# Designing a minibinder against Treponema LptC

The target is the LPS export ABC transporter protein LptC, from Treponema.

Target sequence: MKKSNRIFSVFLITVLSFSCSLKYAETVNAEDKVPEFVFEDTKLVRYENMKPTLEVTAGTLEQYKNNNETYGKDISFISYDDEGKAETEGSCGIIFADTGKKIYELYDDIELYNAPEKMRFQANMLKWNDKTEQLTSGRSDMVKIEKDDTIMRGSGFSASGVSKTFSFRGNITGTIETSDDTNKVE

Starting binder sequence: MKIFIKVKGKMKNRKKPVSFDNIMFVPEPENEEERKEIYEEGLKLAREEGEEAEEAFKKFFEQ

Predicted complex (target, then binder):
Amino acid sequence: MKKSNRIFSVFLITVLSFSCSLKYAETVNAEDKVPEFVFEDTKLVRYENMKPTLEVTAGTLEQYKNNNETYGKDISFISYDDEGKAETEGSCGIIFADTGKKIYELYDDIELYNAPEKMRFQANMLKWNDKTEQLTSGRSDMVKIEKDDTIMRGSGFSASGVSKTFSFRGNITGTIETSDDTNKVE
Amino acid sequence: MKIFIKVKGKMKNRKKPVSFDNIMFVPEPENEEERKEIYEEGLKLAREEGEEAEEAFKKFFEQ
Repeated sequence: MKKSNRIFSVFLITVLSFSCSLKYAETVNAEDKVPEFVFEDTKLVRYENMKPTLEVTAGTLEQYKNNNETYGKDISFISYDDEGKAETEGSCGIIFADTGKKIYELYDDIELYNAPEKMRFQANMLKWNDKTEQLTSGRSDMVKIEKDDTIMRGSGFSASGVSKTFSFRGNITGTIETSDDTNKVE
Repeated sequence: MKIFIKVKGKMKNRKKPVSFDNIMFVPEPENEEERKEIYEEGLKLAREEGEEAEEAFKKFFEQ
């Protein structure tokens, strides 16, 4: 099965659903075309139980009320764990989120670092499905992963937050970098 | 229960707290007059949710 069983045209949803829905809504309620929140050159810090859990810096971030869609440009973020330590850091040129479906799509110059796994990702397209905890790339999109002294590159990337495994459907290349200080020390 | 989002920068067409569901967006004040206005509006919004939300907002804003 291709890695697209849940993506159901997320980009096409933005274009086609808006076109179909907005055509009828345009005759009834023009307010549906206006974002509920617009942020420009903004830093947002989310607090839960008096603790920061997420910081987002955005060139532009727009949230729409009718379809739970969020669009962002020039995004960077840092999430924090329960102890207040940075958990995941990232940046990208474009983000799209459907918070009703819990689908998050990143585009353009994606860089992610996950501190618990000590993994760094570089890509031009990644999709996160929060319901299934699956991270996927496009079939022909290259993804670079760095963990410890291993660097891997491949296409058709898929990773599971449930099984904590990942794979590439396409060709994979990799290197291993060895440090002098590791071999016999406990 | 209430999620607060501190906003530094430009939140278009809005200079006071706004909330929906269990989330409140709180602009960062630029002077003492704005701080008082933001506090009063945030407190009003939190009171509409209940006593726990009101106490949470006070702690959030005063930290």

All structures and outcomes here are computed predictions, untested by experiment.

1. The Gly9Ala, Met11Ile, Arg14Tyr form of the binder is predicted to grip the target less tightly than the starting design, which remains the baseline. All three replacements lie in the loop after the binder's first strand. Ala9 rests on target Thr42, Ile11 adds Glu40 to the old Phe39 contact, and position 14 trades target Phe37 for Phe39. But the binder shifts, breaking the hydrogen bonds from its Lys10 to target Thr42 and from its Lys12 backbone to that of Val38. Those losses may outweigh the new packing.

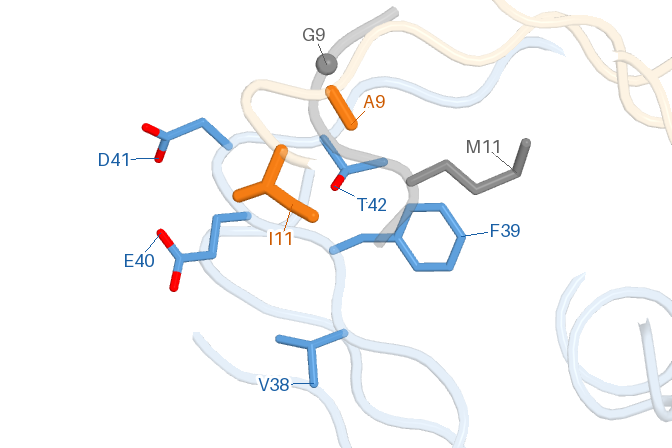
Gly9Ala and Met11Ile, with the old binder laid onto the new pose, old side chains in gray, new ones in orange and target Val38 to Thr42 in blue. These views use one predicted model apiece and draw its polar contacts as dashes; a bond that most other predictions lack is treated as absent in the text.

2. Against the baseline, the Arg14Phe candidate wins on predicted affinity and is carried forward. Where the arginine lay against target Phe37, the phenylalanine meets Phe39. Binder Asn13 takes over from Val18 at target Phe37, Phe20 reaches target Ser21, and Phe25 moves from target Phe39 to Phe18, though Lys10 loses its bond to Thr42. An uncharged ring probably suits this aromatic patch better than a flexible, charged side chain.

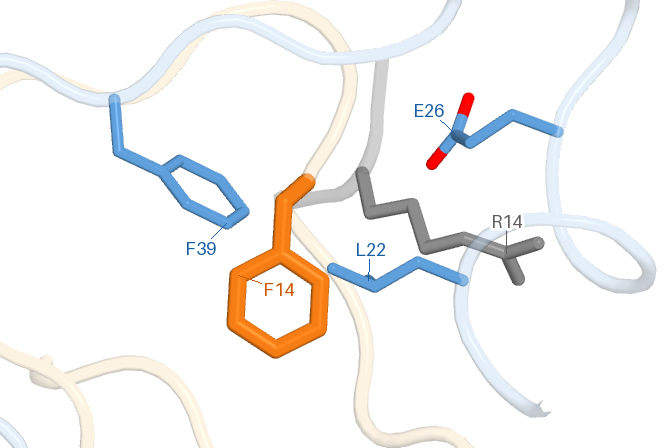
Arg14Phe with target Leu22, Glu26 and Phe39, the old binder laid onto the new pose.

3. With Val7Leu, Lys12Asp and Ser19Asn, the modelled association deteriorates sharply. The binder can no longer be placed reliably, so only the old contacts offer clues. Val7, in the first strand, sits against target Leu44, Lys12 pairs with the backbone of target Val38, and Ser19 has no lasting contact. Leucine may fit the strand less well than the β-branched valine, or aspartate may unsettle the loop, but the effects cannot be separated.

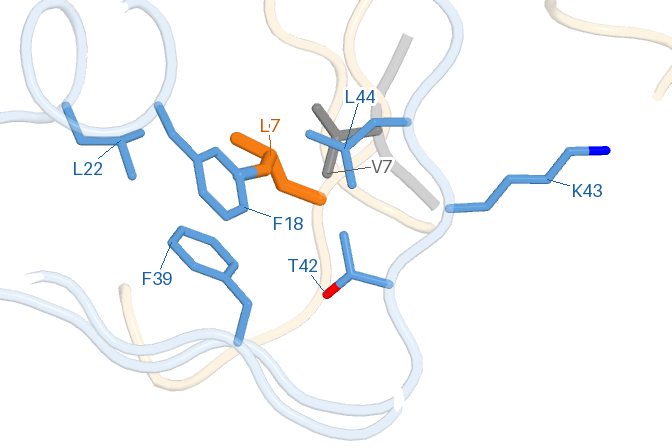
Val7Leu among target Phe18, Leu22, Phe39, Thr42, Lys43 and Leu44.

4. For Lys2Gly, Asn13Ser and Ile23Leu, predicted binding goes down steeply, and the binder's position becomes uncertain. In the baseline, Lys2 only brushes target Tyr47 to Asn49, and Ile23 grazes Ser17. The loop residue Asn13 does more, hydrogen bonding to the backbone of target Glu36 and leaning on Phe37. A shorter serine might miss these contacts, and glycine could loosen the start of the first strand.

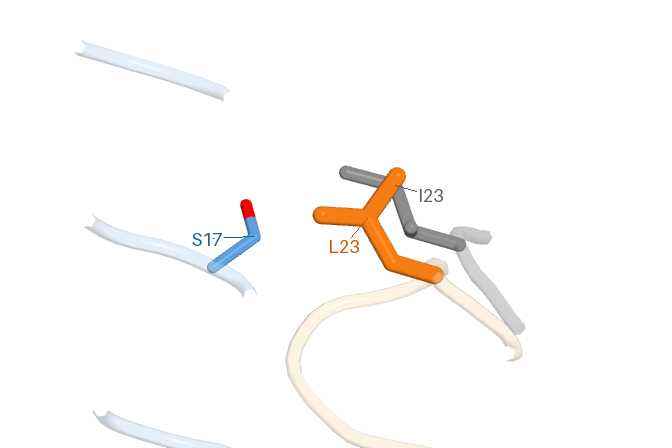
Ile23Leu beside target Ser17, the candidate laid onto the earlier design's pose.

5. The complex with the Met1Asn, Lys6Arg, Gln63Leu candidate is predicted to be tighter, and all three replacements join Arg14Phe in the baseline. Arg6 keeps the lysine's backbone pairing with target Val45 and its packing against Tyr47, and adds a hydrogen bond to that tyrosine. At the binder's C terminus, Leu63 settles onto target Tyr47 and Met50, which glutamine hardly reached, while Asn1 merely grazes Asn49. Binder Phe4 also gains Met50, although Asn13 loses its bond to target Glu36. Better coverage of Tyr47 and Met50 is the likely benefit, but the credit belongs to the group.

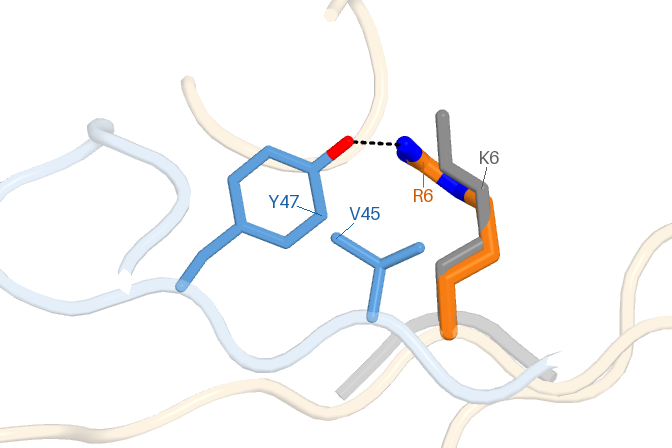
Lys6Arg with target Val45 and Tyr47.

6. The Phe4Leu form is expected to hold the target less tightly than the baseline. This first-strand position still pairs with the backbone of target Tyr47, but leucine lacks the ring's contact with Met50, and binder Phe60 loses Met50 too. Methionine packs well against aromatic rings, so Phe4 plausibly helps form a seat for it between the binder's strand and second helix.

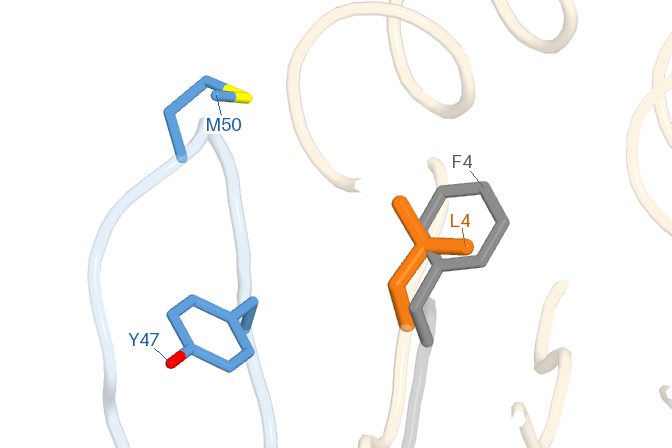
Phe4Leu with target Tyr47 and Met50.

7. Against the baseline, the Ile5Asn, Lys8Gln, Asn13Trp candidate loses heavily on predicted affinity, with no dependable binding mode. Ile5 had lain across target Leu44 and Arg46, Lys8 had paired with the Lys43 backbone, and Asn13 had only skimmed Phe37. A polar asparagine in place of a hydrophobic, strand-favoring isoleucine is a reasonable suspect, though the bulky tryptophan could also disturb the loop.

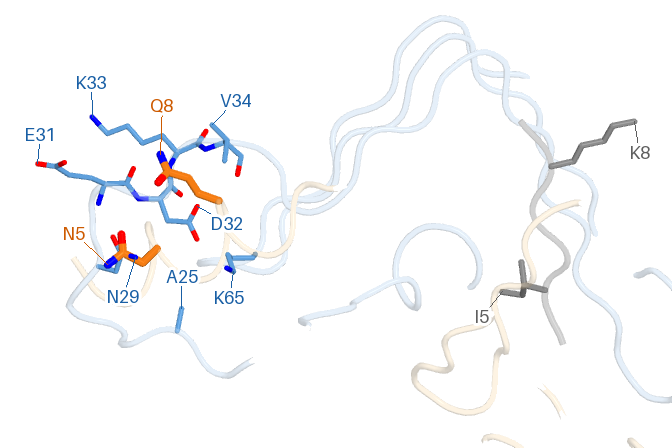
Ile5Asn and Lys8Gln, the candidate laid onto the earlier design's pose, with target residues including Asn29, Glu31 to Val34 and Lys65.

8. With Arg6Val, the computed association seems to weaken. Valine preserves the backbone pairing with target Val45 and still touches Tyr47, but its side chain cannot hydrogen bond. Binder Phe4 also loses target Met50, and Leu63 loses Tyr47. Since valine is a good strand former, this single replacement suggests that arginine's reach and polar tip matter, perhaps by holding the tyrosine where neighboring residues can pack around it.

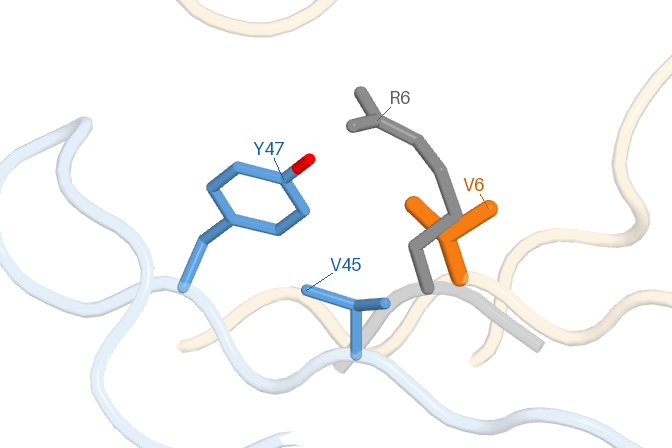
Arg6Val with target Val45 and Tyr47.

9. For Lys8Arg, Ile23Ser and Phe25Trp, predicted binding stays about level, so the baseline stands. Arg8 retains the backbone bond to target Lys43 but brings its positive charge near that lysine's. In the binder's third strand, Ser23 gives up a marginal contact with target Ser17, and Trp25 lies against Phe39 and Leu44 where phenylalanine met Ser17 and Phe18. Either each change is tolerated, or gains and losses cancel.

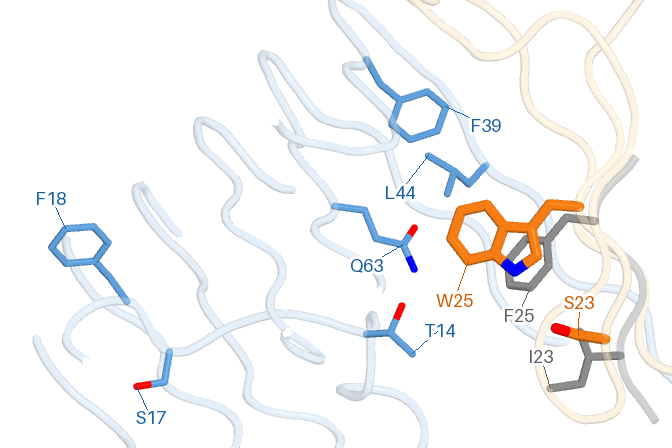
Phe25Trp and Ile23Ser with target residues including Ser17, Phe18, Phe39 and Leu44.

10. The complex with the Asn1Asp, Phe14Leu, Phe25Arg candidate is predicted to be far weaker than the baseline, and its geometry is unresolved. Asn1 had contributed little contact, but Phe14 had covered target Phe37 and Phe39, and Phe25 had rested on Ser17 and Phe18. Removing both rings while bringing a charge toward this largely nonpolar surface probably accounts for the loss.

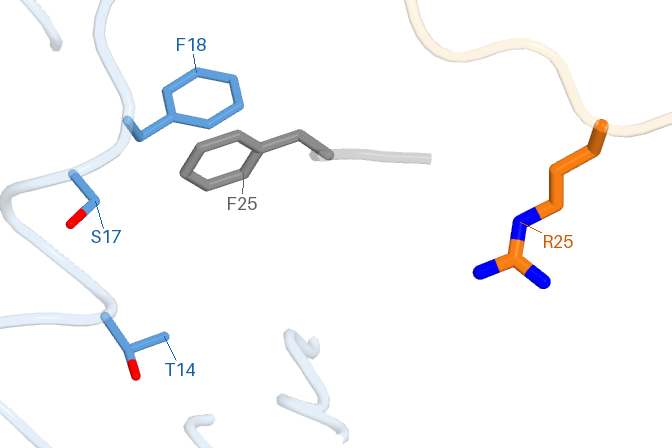
Phe25Arg with target Thr14, Ser17 and Phe18, the candidate laid onto the earlier design's pose.

11. The Leu63Met form is predicted to grip the target about as tightly as the baseline, and leucine is retained. Methionine covers the same target residues, Tyr47 and Met50. This terminal position appears to accept either of these similarly sized hydrophobic side chains.

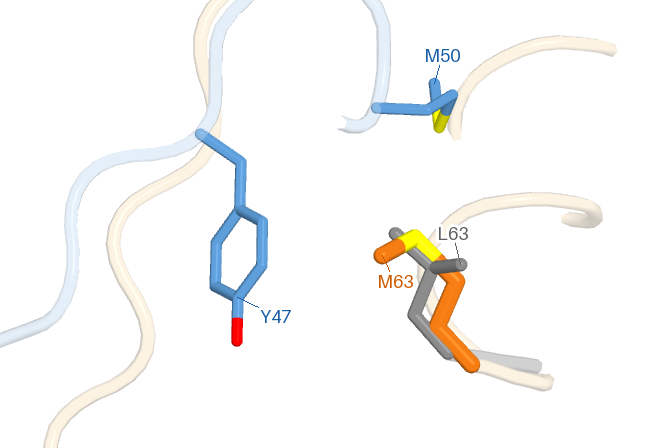
Leu63Met with target Tyr47 and Met50.

12. Against the baseline, the Phe4Tyr, Lys8Asn, Phe60Met candidate loses by a wide margin on computed affinity and has no trustworthy placement. In the baseline, Phe4 contacts target Met50, the helix residue Phe60 contacts both Tyr47 and Met50, and Lys8 pairs with the Lys43 backbone. Losing the ring at 60 could weaken the aromatic cluster, and asparagine at 8 could destabilize the strand. Nothing here isolates the effect of the hydroxyl at 4.

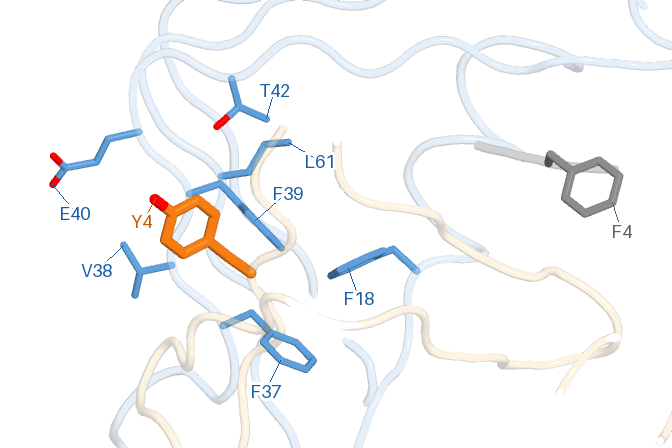
Phe4Tyr, the candidate laid onto the earlier design's pose, with target residues including Phe18, Phe37 to Glu40 and Thr42.

13. With Phe4Leu, Gly9Tyr and Lys10Glu, the modelled association deteriorates greatly, leaving no clear docking arrangement. Phe4Leu is already unfavorable alone. In the loop, Gly9 had lightly touched target Glu40 to Thr42, where a tyrosine may not fit. Lys10 had both paired with and lain along target Glu40, so a glutamate there could add charge repulsion.

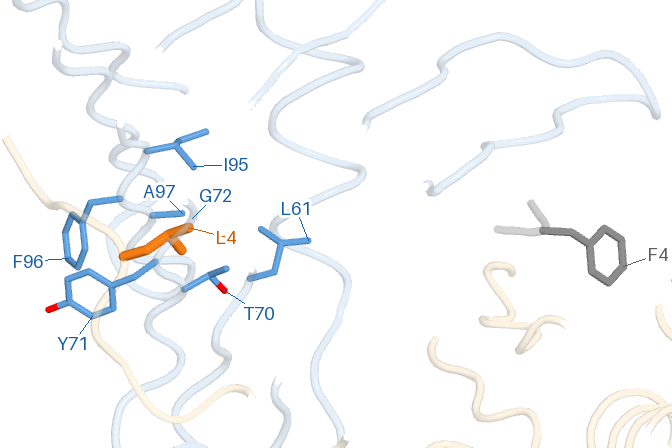
Phe4Leu, the candidate laid onto the earlier design's pose, with target residues including Leu61, Tyr71 and Phe96.

14. For Lys8Arg, Phe14Leu and Leu63Tyr, predicted binding falls a long way. Arg8 again keeps its backbone bond while approaching the like charge of target Lys43. Leu14 holds target Phe37 but not Phe39, Tyr63 has no stable contact with the target, and binder Phe4 loses Met50, although Lys10 regains its bond to target Thr42. Because Lys8Arg also appears in the roughly neutral candidate 9, lost packing at both ends of the interface seems the likelier cause.

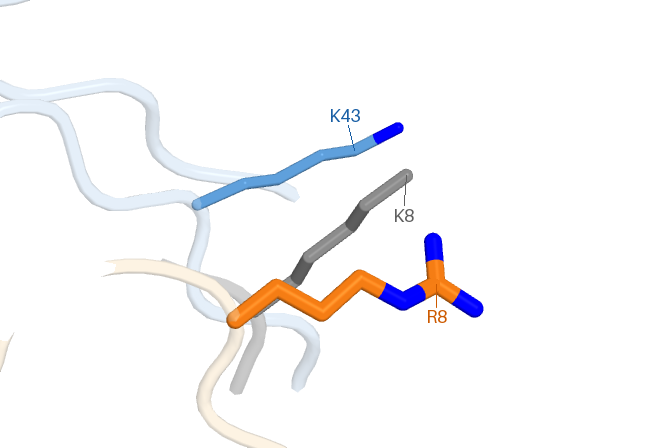
Lys8Arg beside target Lys43.

15. The complex with the Phe4Tyr, Val18Ile, Ala56Leu candidate is predicted to be about as tight as the baseline, which is kept. Tyr4 preserves both the backbone bond to target Tyr47 and the packing against Met50, suggesting that this replacement alone does not explain candidate 12. Ile18, in the second strand, just reaches target Phe37, and Leu56, in the second helix, meets Met50 more fully than alanine did. The added contact brings no evident gain.

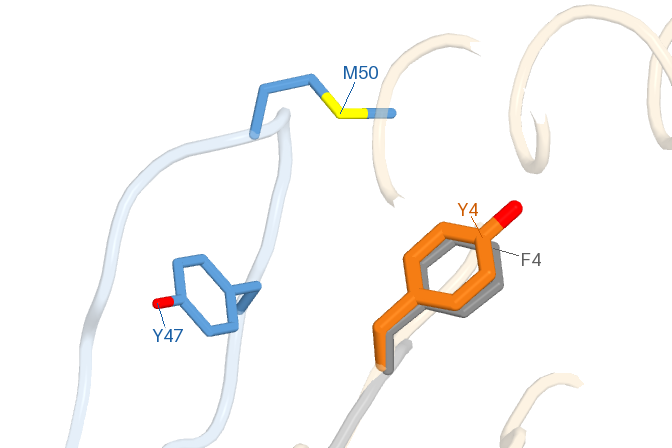
Phe4Tyr with target Tyr47 and Met50.

The best design overall is candidate 5, which carries Met1Asn, Lys6Arg, Arg14Phe and Gln63Leu. It is predicted to bind far better than the starting design, with a confidently modelled interface.

Final binder sequence: NKIFIRVKGKMKNFKKPVSFDNIMFVPEPENEEERKEIYEEGLKLAREEGEEAEEAFKKFFEL

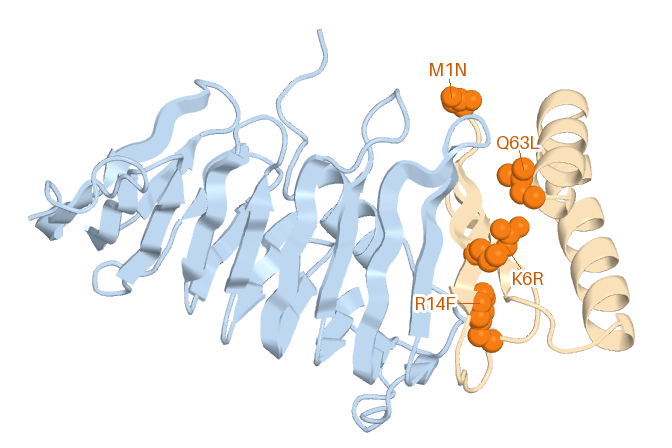
The whole final complex, with the target in pale blue, the binder in pale orange and side chains that differ from the start as orange spheres.

The predictions favor a binder that pairs its backbone along the target's Val38 to Tyr47 stretch, through binder positions 4, 6, 8, 10 and 12. Between these, hydrophobic Ile3, Ile5, Val7 and Met11 cover target Glu48, Arg46, Leu44 and Phe39. At one end, the target's aromatic patch favors phenylalanine at binder position 14, against Phe37 and Phe39, and accommodates a ring at 25. At the other, target Tyr47 and Met50 favor an aromatic residue at binder position 4, arginine at 6 and leucine or methionine at 63, with Lys59 and Phe60 packing from the helix.

The clearest things to avoid are leucine at 4 and valine at 6, each predicted to weaken binding alone. Evidence from combined replacements is less certain, but it argues against asparagine in the pairing strand, larger residues at Gly9, acidic residues at 10 or 12, and removing the rings at 14, 25 or 60.